# Editing a minibinder against a lipocalin-like protein from Christiangramia

Our target was a lipocalin-like protein from Christiangramia.

Target sequence: MKNLLILLSVLFLTGCSSDDETISDTAIEGIWEKTSMLDSNEFDELDENMNYEYVIQYKFLDNGKFESYTFIRAIESSEIAGYMFKELGTFSVGNNRLTLLSDRWISQDDLGSLQSLQELSLNEEDIEWSFNYKLEQNTLIFNFDPCGPAEFCVGSITLNKVK

Starting binder: SSEEVEEVKKELIRKVRKASGRGRISHEKVKKILQELLDENEDISEEDKEDLLDLLNEYFSENTSLEGVFEILKKIFDEVFENR

Backbone model:
Amino acid sequence: MKNLLILLSVLFLTGCSSDDETISDTAIEGIWEKTSMLDSNEFDELDENMNYEYVIQYKFLDNGKFESYTFIRAIESSEIAGYMFKELGTFSVGNNRLTLLSDRWISQDDLGSLQSLQELSLNEEDIEWSFNYKLEQNTLIFNFDPCGPAEFCVGSITLNKVK
Amino acid sequence: SSEEVEEVKKELIRKVRKASGRGRISHEKVKKILQELLDENEDISEEDKEDLLDLLNEYFSENTSLEGVFEILKKIFDEVFENR
Repeated sequence: MKNLLILLSVLFLTGCSSDDETISDTAIEGIWEKTSMLDSNEFDELDENMNYEYVIQYKFLDNGKFESYTFIRAIESSEIAGYMFKELGTFSVGNNRLTLLSDRWISQDDLGSLQSLQELSLNEEDIEWSFNYKLEQNTLIFNFDPCGPAEFCVGSITLNKVK
Repeated sequence: SSEEVEEVKKELIRKVRKASGRGRISHEKVKKILQELLDENEDISEEDKEDLLDLLNEYFSENTSLEGVFEILKKIFDEVFENR
């Protein structure tokens, strides 16, 4: 009995140090963005004399929740010109897989106007999406599963950490 | 004419971008979006509408990534209307 208790105490001291400290969830936490150039002519509201970017943003929170936003941003000012999507939900990681479970809001069918975040409409609920991910120093890579021959799909996206 | 064609092209790109928010879209969905836009348009000839759809199908067979789809959408308009 006493030898077992001493063994358990020693095990807790050594075991805690070796097993519990590095979880994938903590490393993925933060704000990550992929940007691409946007032609200002694509939306009538955009100022033709300014440069714009299309932004895909993921926020992974320390409570297992995530938020995703897709929006148009003026490069020089960082002002958001409008939103196209948001997703709110939960994430989990394991075995190099990222799993998202979320609700999705989209812009309404007014194609000629950019919308504020509050103007987005709920489109789908309880959507699950799983794919491989790779986390490097300041780079988060989503490696999506192959799609069928009658689909266009992104094979991977590379997100950079935002300070 | 060229203003109307440009507006159809812009609207197509916006709708496809919106429909592909999860990084994928079917060939059928892209074709449906284009067909619906063309069906509402009275300034583009039926021959040019058919040429746009034929070119879209031709480029789809070349195994294109999602980022490549937007270049395809622009390219089919350039090819149909380049000499007009």

Every structure here was computed rather than measured, as was every verdict on whether an edit strengthened, weakened or preserved binding.

## Step 1: Arg17Lys

With Arg17Lys, the binder was predicted to hold the target about as avidly as before. In the binder's first helix, arginine had formed a salt bridge with the target's Glu42 and rested against its Tyr54 and Met84. Lysine kept only the bridge, so perhaps the charge mattered most. We stayed with the starting design.

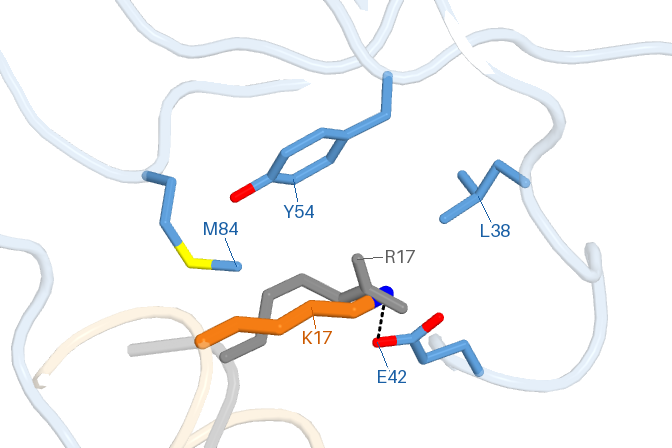
Arg17Lys near the target's Glu42, Tyr54 and Met84, with the old side chain gray, the new one orange and target residues blue. Only one of the repeated predictions is pictured each time, with dashes for its possible hydrogen bonds; the text counts only contacts that most of the models share.

## Step 2: Lys10Tyr

In models of the complex, Lys10Tyr bound more favorably than the starting design. On the same helix, lysine had reached the target's Asp44 and the backbone of its Asn41. Tyrosine instead hydrogen-bonded to the target's Asp39 and lay across Asp39, Asn41 and Glu42, while the binder's Lys74 gained a salt bridge to Asp39. A broad ring with a polar tip seemed to suit this acidic patch, and Tyr10 was carried forward.

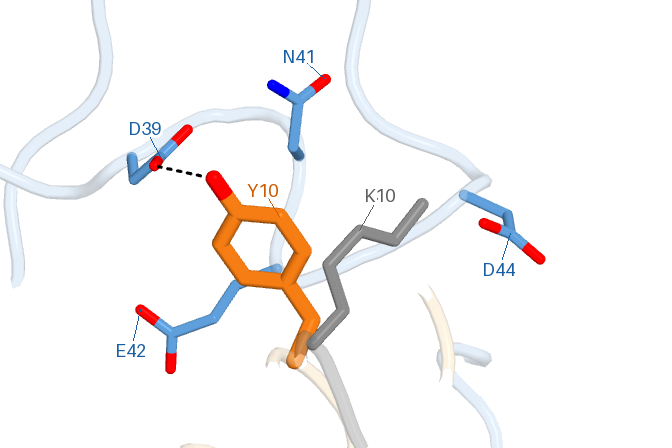
Lys10Tyr beside the target's Asp39, Asn41, Glu42 and Asp44.

## Step 3: Tyr10Lys+Asn63Ala+Thr64Asn

Benchmarked against the best design so far, Tyr10Lys+Asn63Ala+Thr64Asn ranked lower for predicted binding. Lysine recovered the bridge to the target's Asp44, but the links from binder positions 10 and 74 to Asp39 vanished. In a binder loop, Ala63 met the target's Phe152, while Asn64 lost threonine's backbone bond to Cys153. Undoing the previous gain probably contributed, and we kept none of this.

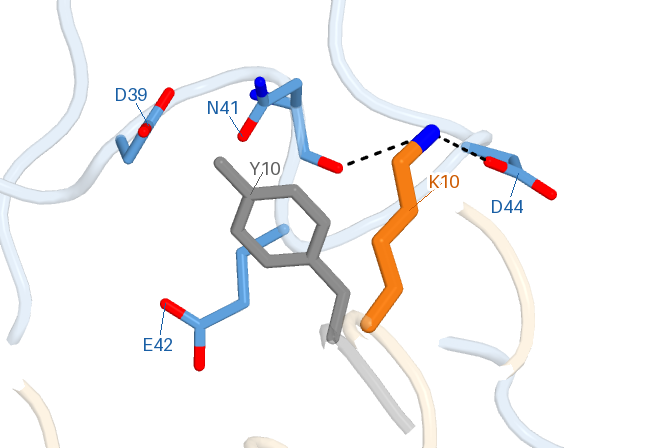
Tyr10Lys beside the target's Asp39, Asn41, Glu42 and Asp44.

## Step 4: Glu11Gln+Thr64Asn

Glu11Gln+Thr64Asn was predicted to make a better binder than the best design so far. Glutamate, in the first helix, had grazed the target's Leu111, and glutamine brushed Asp110 as well. This time Asn64 preserved the backbone bond to the target's Cys153. Removing a negative charge near an acidic loop may have helped, but the contacts hardly changed and neither edit was tested alone. Both went forward.

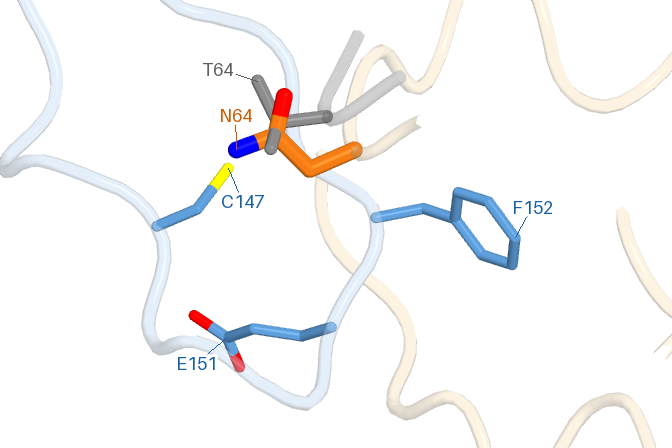
Thr64Asn near the target's Cys147, Glu151 and Phe152.

## Step 5: Ala19Ser+Arg22Val+His27Met

With Ala19Ser+Arg22Val+His27Met, the binder was expected to bind less avidly than the best design so far. The binder's loop residue Arg22 had paired with the target's Glu87, hydrogen-bonded to Ser102 and lain against Ile127 and Trp129. Valine met Phe85 and Trp129, but could supply neither polar link, a plausible cost. Met27 lost histidine's packing against the target's Glu151, and Ser19 only skimmed its Arg104. We set these aside.

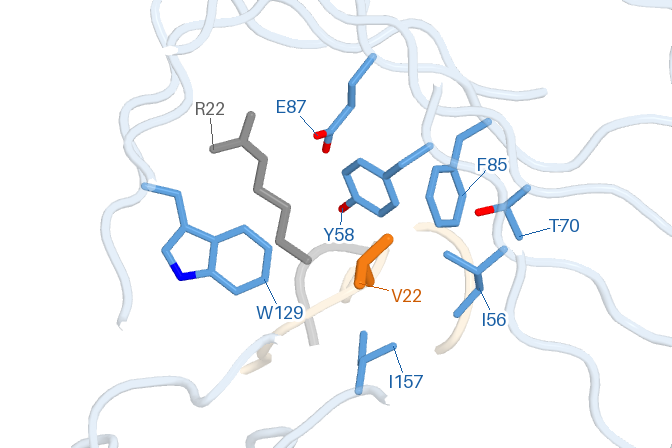
Arg22Val among target residues including Phe85, Glu87 and Trp129.

## Step 6: Asn63Ser+Ser65Asp+Val69Gly

In the modelled complex, Asn63Ser+Ser65Asp+Val69Gly bound more favorably than the best design so far. Binder loop positions 63 and 65 stayed at the fringe of the interface, and Gly69, in the fourth helix, gave up most of valine's contact with the target's Phe152. Meanwhile, the binder's Asn64 gained a hydrogen bond to the target's Glu151 backbone. Perhaps the loop settled differently, though no single edit could claim the credit. All three were carried forward.

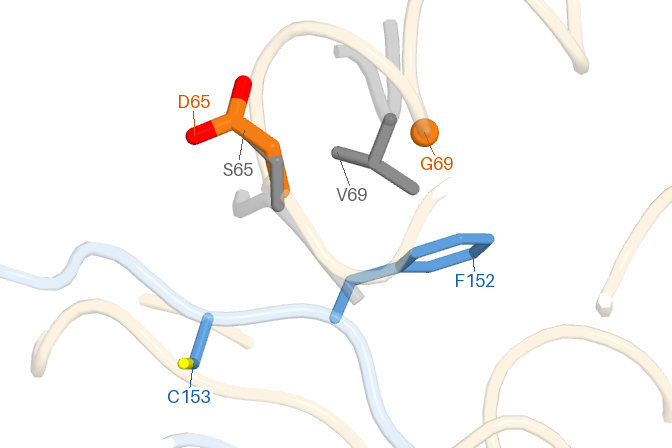
Ser65Asp and Val69Gly near the target's Phe152 and Cys153.

## Step 7: Leu66Gln

Set against the best design so far, Leu66Gln ranked far lower for predicted binding. Leucine, in the fourth helix, had covered the target's Cys153 and Val154. Glutamine kept the backbone bond to Cys153, met Phe152 and added a hydrogen bond to Glu151's backbone, but let go of Val154. The new bond apparently could not pay for putting a polar group on a greasy surface. Leu66 stayed.

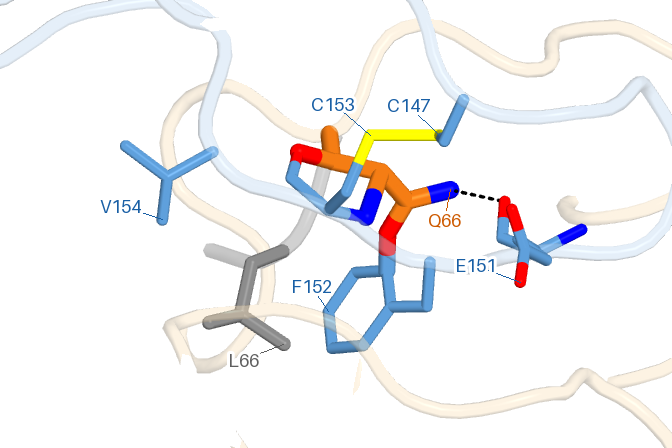
Leu66Gln beside the target's Glu151, Phe152, Cys153 and Val154.

## Step 8: Tyr10Phe+Ile25Val+Asp65Met

Tyr10Phe+Ile25Val+Asp65Met was predicted to leave a much poorer binder than the best design so far. Phenylalanine covered the same patch as tyrosine but had no hydroxyl for the target's Asp39, which also lost its bridge to the binder's Lys74. Val25, in the binder's strand, kept isoleucine's backbone bond and contact with the target's Phe152, and Met65 remained peripheral. The hydroxyl was one suspect, but it was not isolated. We dropped all three.

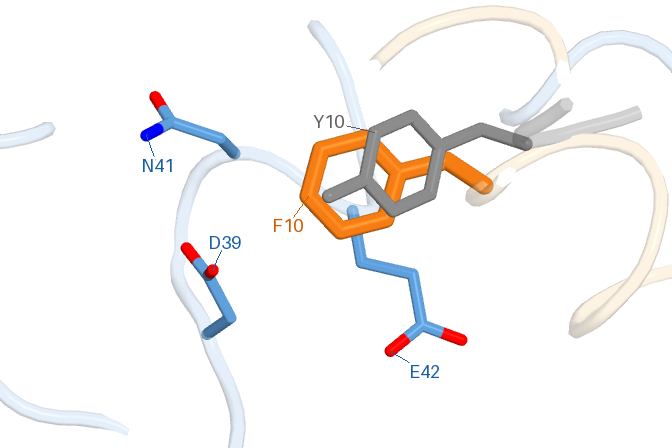
Tyr10Phe beside the target's Asp39, Asn41 and Glu42.

## Step 9: Tyr10Glu+Val30Gly+Ile72Leu

With Tyr10Glu+Val30Gly+Ile72Leu, the binder was expected to bind far less avidly than the best design so far. Glu10 abandoned tyrosine's contacts and put a negative charge near the target's Asp44. Val30 and Ile72, in the second and fourth helices, had both pressed against the target's Phe152, and neither replacement did. Repulsion and a looser pocket may both have hurt, and nothing was kept.

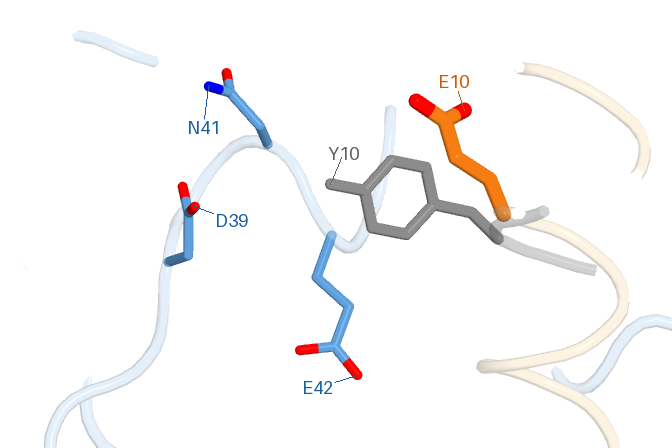
Tyr10Glu near the target's Asp39, Asn41 and Glu42.

## Step 10: Ile25Tyr

In models of the complex, Ile25Tyr bound much less favorably than the best design so far. Like isoleucine, tyrosine lay against the target's Phe152 and bonded to its backbone, so the local contacts did not explain the drop. Elsewhere, the binder's Ile13, Asn64 and Lys74 lost their hold on the target's Glu42, Cys147 and Asp39, respectively. The larger ring may have shifted the fit. Ile25 stayed.

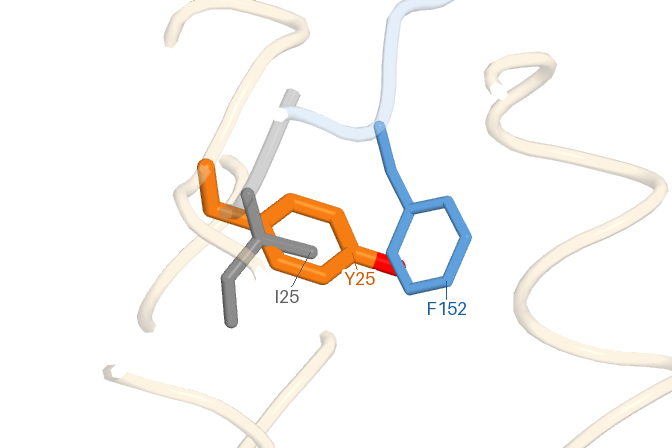
Ile25Tyr against the target's Phe152.

## Step 11: Arg24Tyr+Lys74Met

Compared with the best design so far, Arg24Tyr+Lys74Met ranked lower for predicted binding. From the binder's strand, Arg24 had bridged to the target's Glu151 and hydrogen-bonded to the backbone of Asp145 and Pro146. Tyrosine retained only the packing against Cys153. In the fourth helix, Met74 could not replace lysine's salt bridge to the target's Asp39. Losing positive charges beside acidic partners was a likely cost, and we kept neither edit.

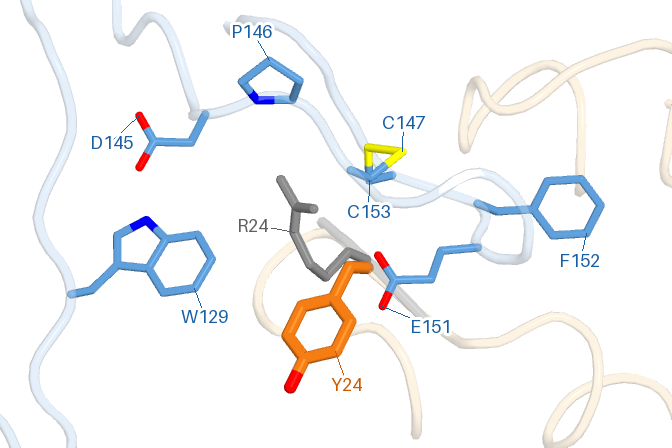
Arg24Tyr near the target's Asp145, Pro146, Glu151 and Cys153.

## Step 12: Arg24Gln+Lys74Leu

Arg24Gln+Lys74Leu was predicted to give a poorer binder than the best design so far. Glutamine hydrogen-bonded to the target's Glu151, but lacked arginine's charge and its links to Asp145 and Pro146. Leu74 made no lasting contact with the target. Again the lost charges seemed to matter, though we could not tell which mattered more. Both edits were discarded.

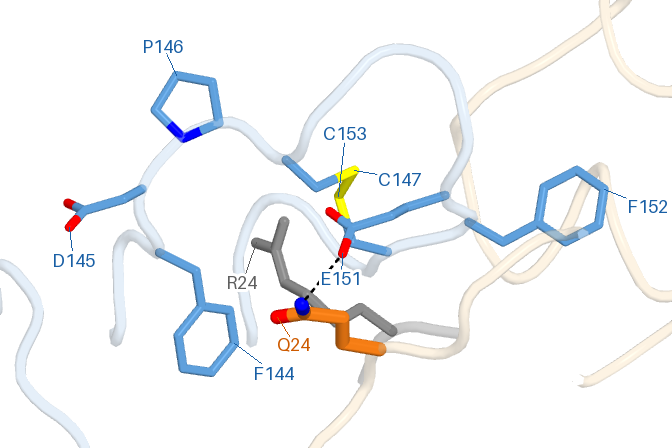
Arg24Gln near the target's Asp145, Pro146, Glu151 and Cys153.

## Step 13: Arg22Tyr+Arg24Lys+Asp65Thr

With Arg22Tyr+Arg24Lys+Asp65Thr, the binder was expected to bind less avidly than the best design so far. Tyr22 found the target's Glu124 and stayed on Ile127, but lost Glu87, Ser102 and Trp129. Lys24 kept the bridge to the target's Glu151 without arginine's bonds to the neighboring backbone, and Thr65 remained marginal. Arginine's ability to engage several partners at once may have been what was missing. We kept the existing residues.

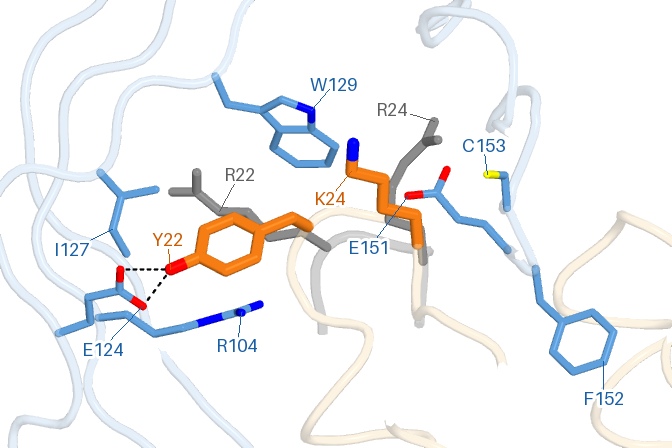
Arg22Tyr and Arg24Lys near the target's Glu124, Ile127, Trp129 and Glu151.

## Step 14: Tyr10Gln+Ser26Arg

In the modelled complex, Tyr10Gln+Ser26Arg bound less favorably than the best design so far. Glutamine merely brushed the target's Asn41 and Glu42, and Asp39 lost its links to binder positions 10 and 74. In the strand, Arg26 grazed the target's Ala150 and Glu151 just as serine had. That pointed toward the missing tyrosine, without proving it. Neither edit went forward.

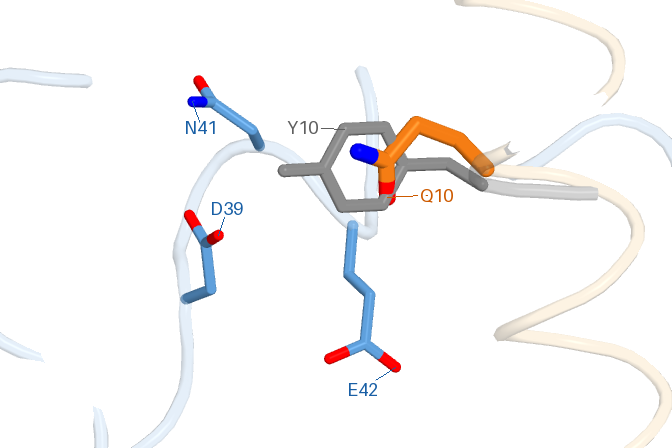
Tyr10Gln near the target's Asp39, Asn41 and Glu42.

## Step 15: Arg14Tyr+Arg17Ala+Ser63His

Benchmarked against the best design so far, Arg14Tyr+Arg17Ala+Ser63His ranked far lower for predicted binding. The first helix's Arg14 had hydrogen-bonded to the target backbone at Glu42 and Asp110, whereas tyrosine only leaned on Met84 and Leu111. Ala17 lost arginine's links to the target's Glu42 and Tyr54, while His63 stayed peripheral. The binder's Tyr10, Ile13 and Lys15 also shed contacts, suggesting that the whole helix had loosened. We kept none of these.

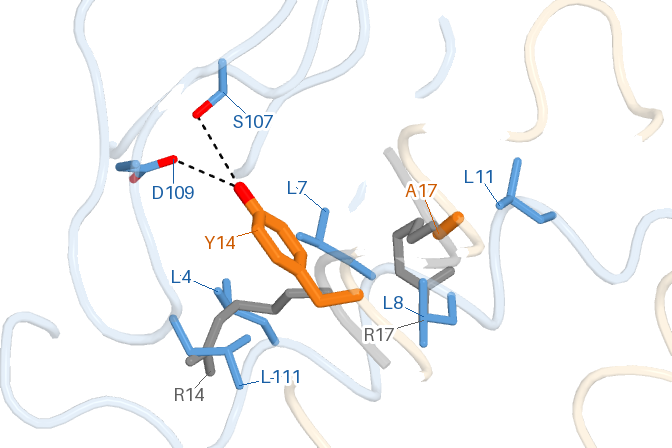
Arg14Tyr and Arg17Ala, with target residues including Ser107, Asp109 and Leu111.

## Step 16: Asp65Glu

Asp65Glu was predicted to leave binding about level with the best design so far. Both acids made only glancing contact with the target's Phe152 and Cys153, so this loop position apparently had room for the extra length. Asp65 stayed.

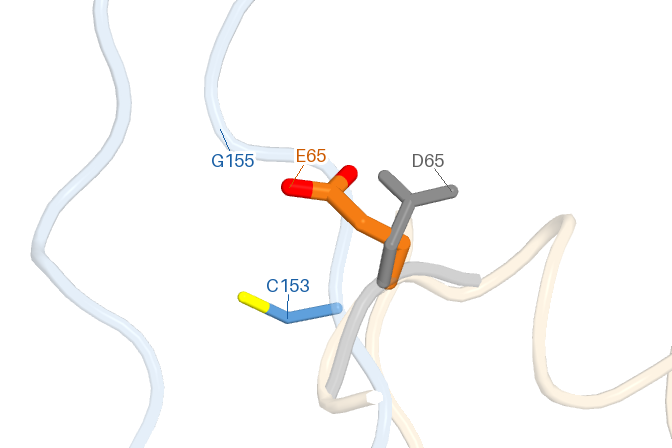
Asp65Glu near the target's Cys153 and Gly155.

## Step 17: Tyr10Arg+His27Lys+Asn41Gln

With Tyr10Arg+His27Lys+Asn41Gln, the binder was expected to bind less avidly than the best design so far. Arg10 traded the hydrogen bond to the target's Asp39 for a bridge to Asp44, the arrangement that had fared worse with lysine. In the second helix, Lys27 bonded to the target backbone at Pro149 instead of Glu151. The binder's position 41 had no steady contact either way. Losing tyrosine may again have contributed, and these edits were dropped.

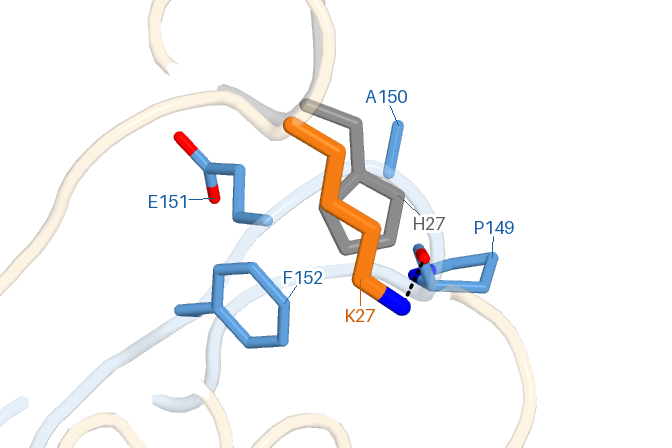
His27Lys beside the target's Pro149, Ala150, Glu151 and Phe152.

## What this target wants from a binder

The best design overall came from step 6 and carried Lys10Tyr+Glu11Gln+Asn63Ser+Thr64Asn+Ser65Asp+Val69Gly. It ranked far above the start for predicted binding, with a confidently modelled interface.

Final binder: SSEEVEEVKYQLIRKVRKASGRGRISHEKVKKILQELLDENEDISEEDKEDLLDLLNEYFSESNDLEGGFEILKKIFDEVFENR

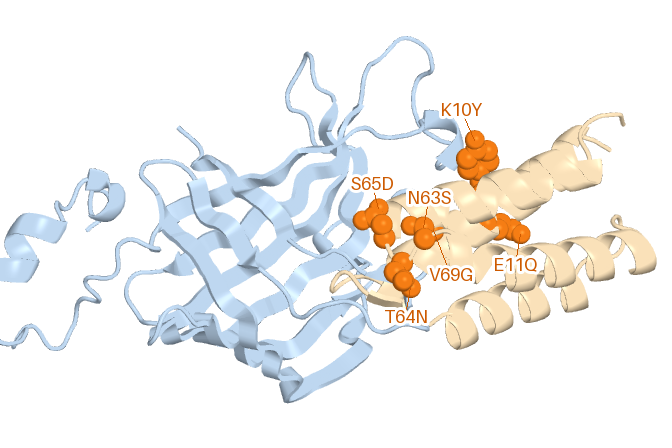
The final complex, with the target pale blue, the binder pale orange and side chains that differ from the start as orange spheres.

So what did the predictions favor? At binder position 10, they favored tyrosine, with its ring across the target's Asn41 and Glu42 and its hydroxyl available to Asp39. Around it, they favored positive side chains facing the target's acidic surface: Arg14, arginine or lysine at 17, Arg22 toward Glu87, Arg24 toward Glu151 and Lys74 toward Asp39. Most of that evidence came from combined edits.

They also favored a close hydrophobic fit around the target's Phe152, Cys153 and Val154. The binder's Ile25, Val30, Phe60, Leu66 and Ile72 supplied it, alongside backbone pairing from Gly23, Ile25, His27, Asn64 and Leu66.

The clearest things to avoid were a bulky ring at binder position 25 and a polar amide at 66, each predicted to be very costly on its own. Variants that replaced Tyr10 or removed those positive charges also consistently fared worse in the models.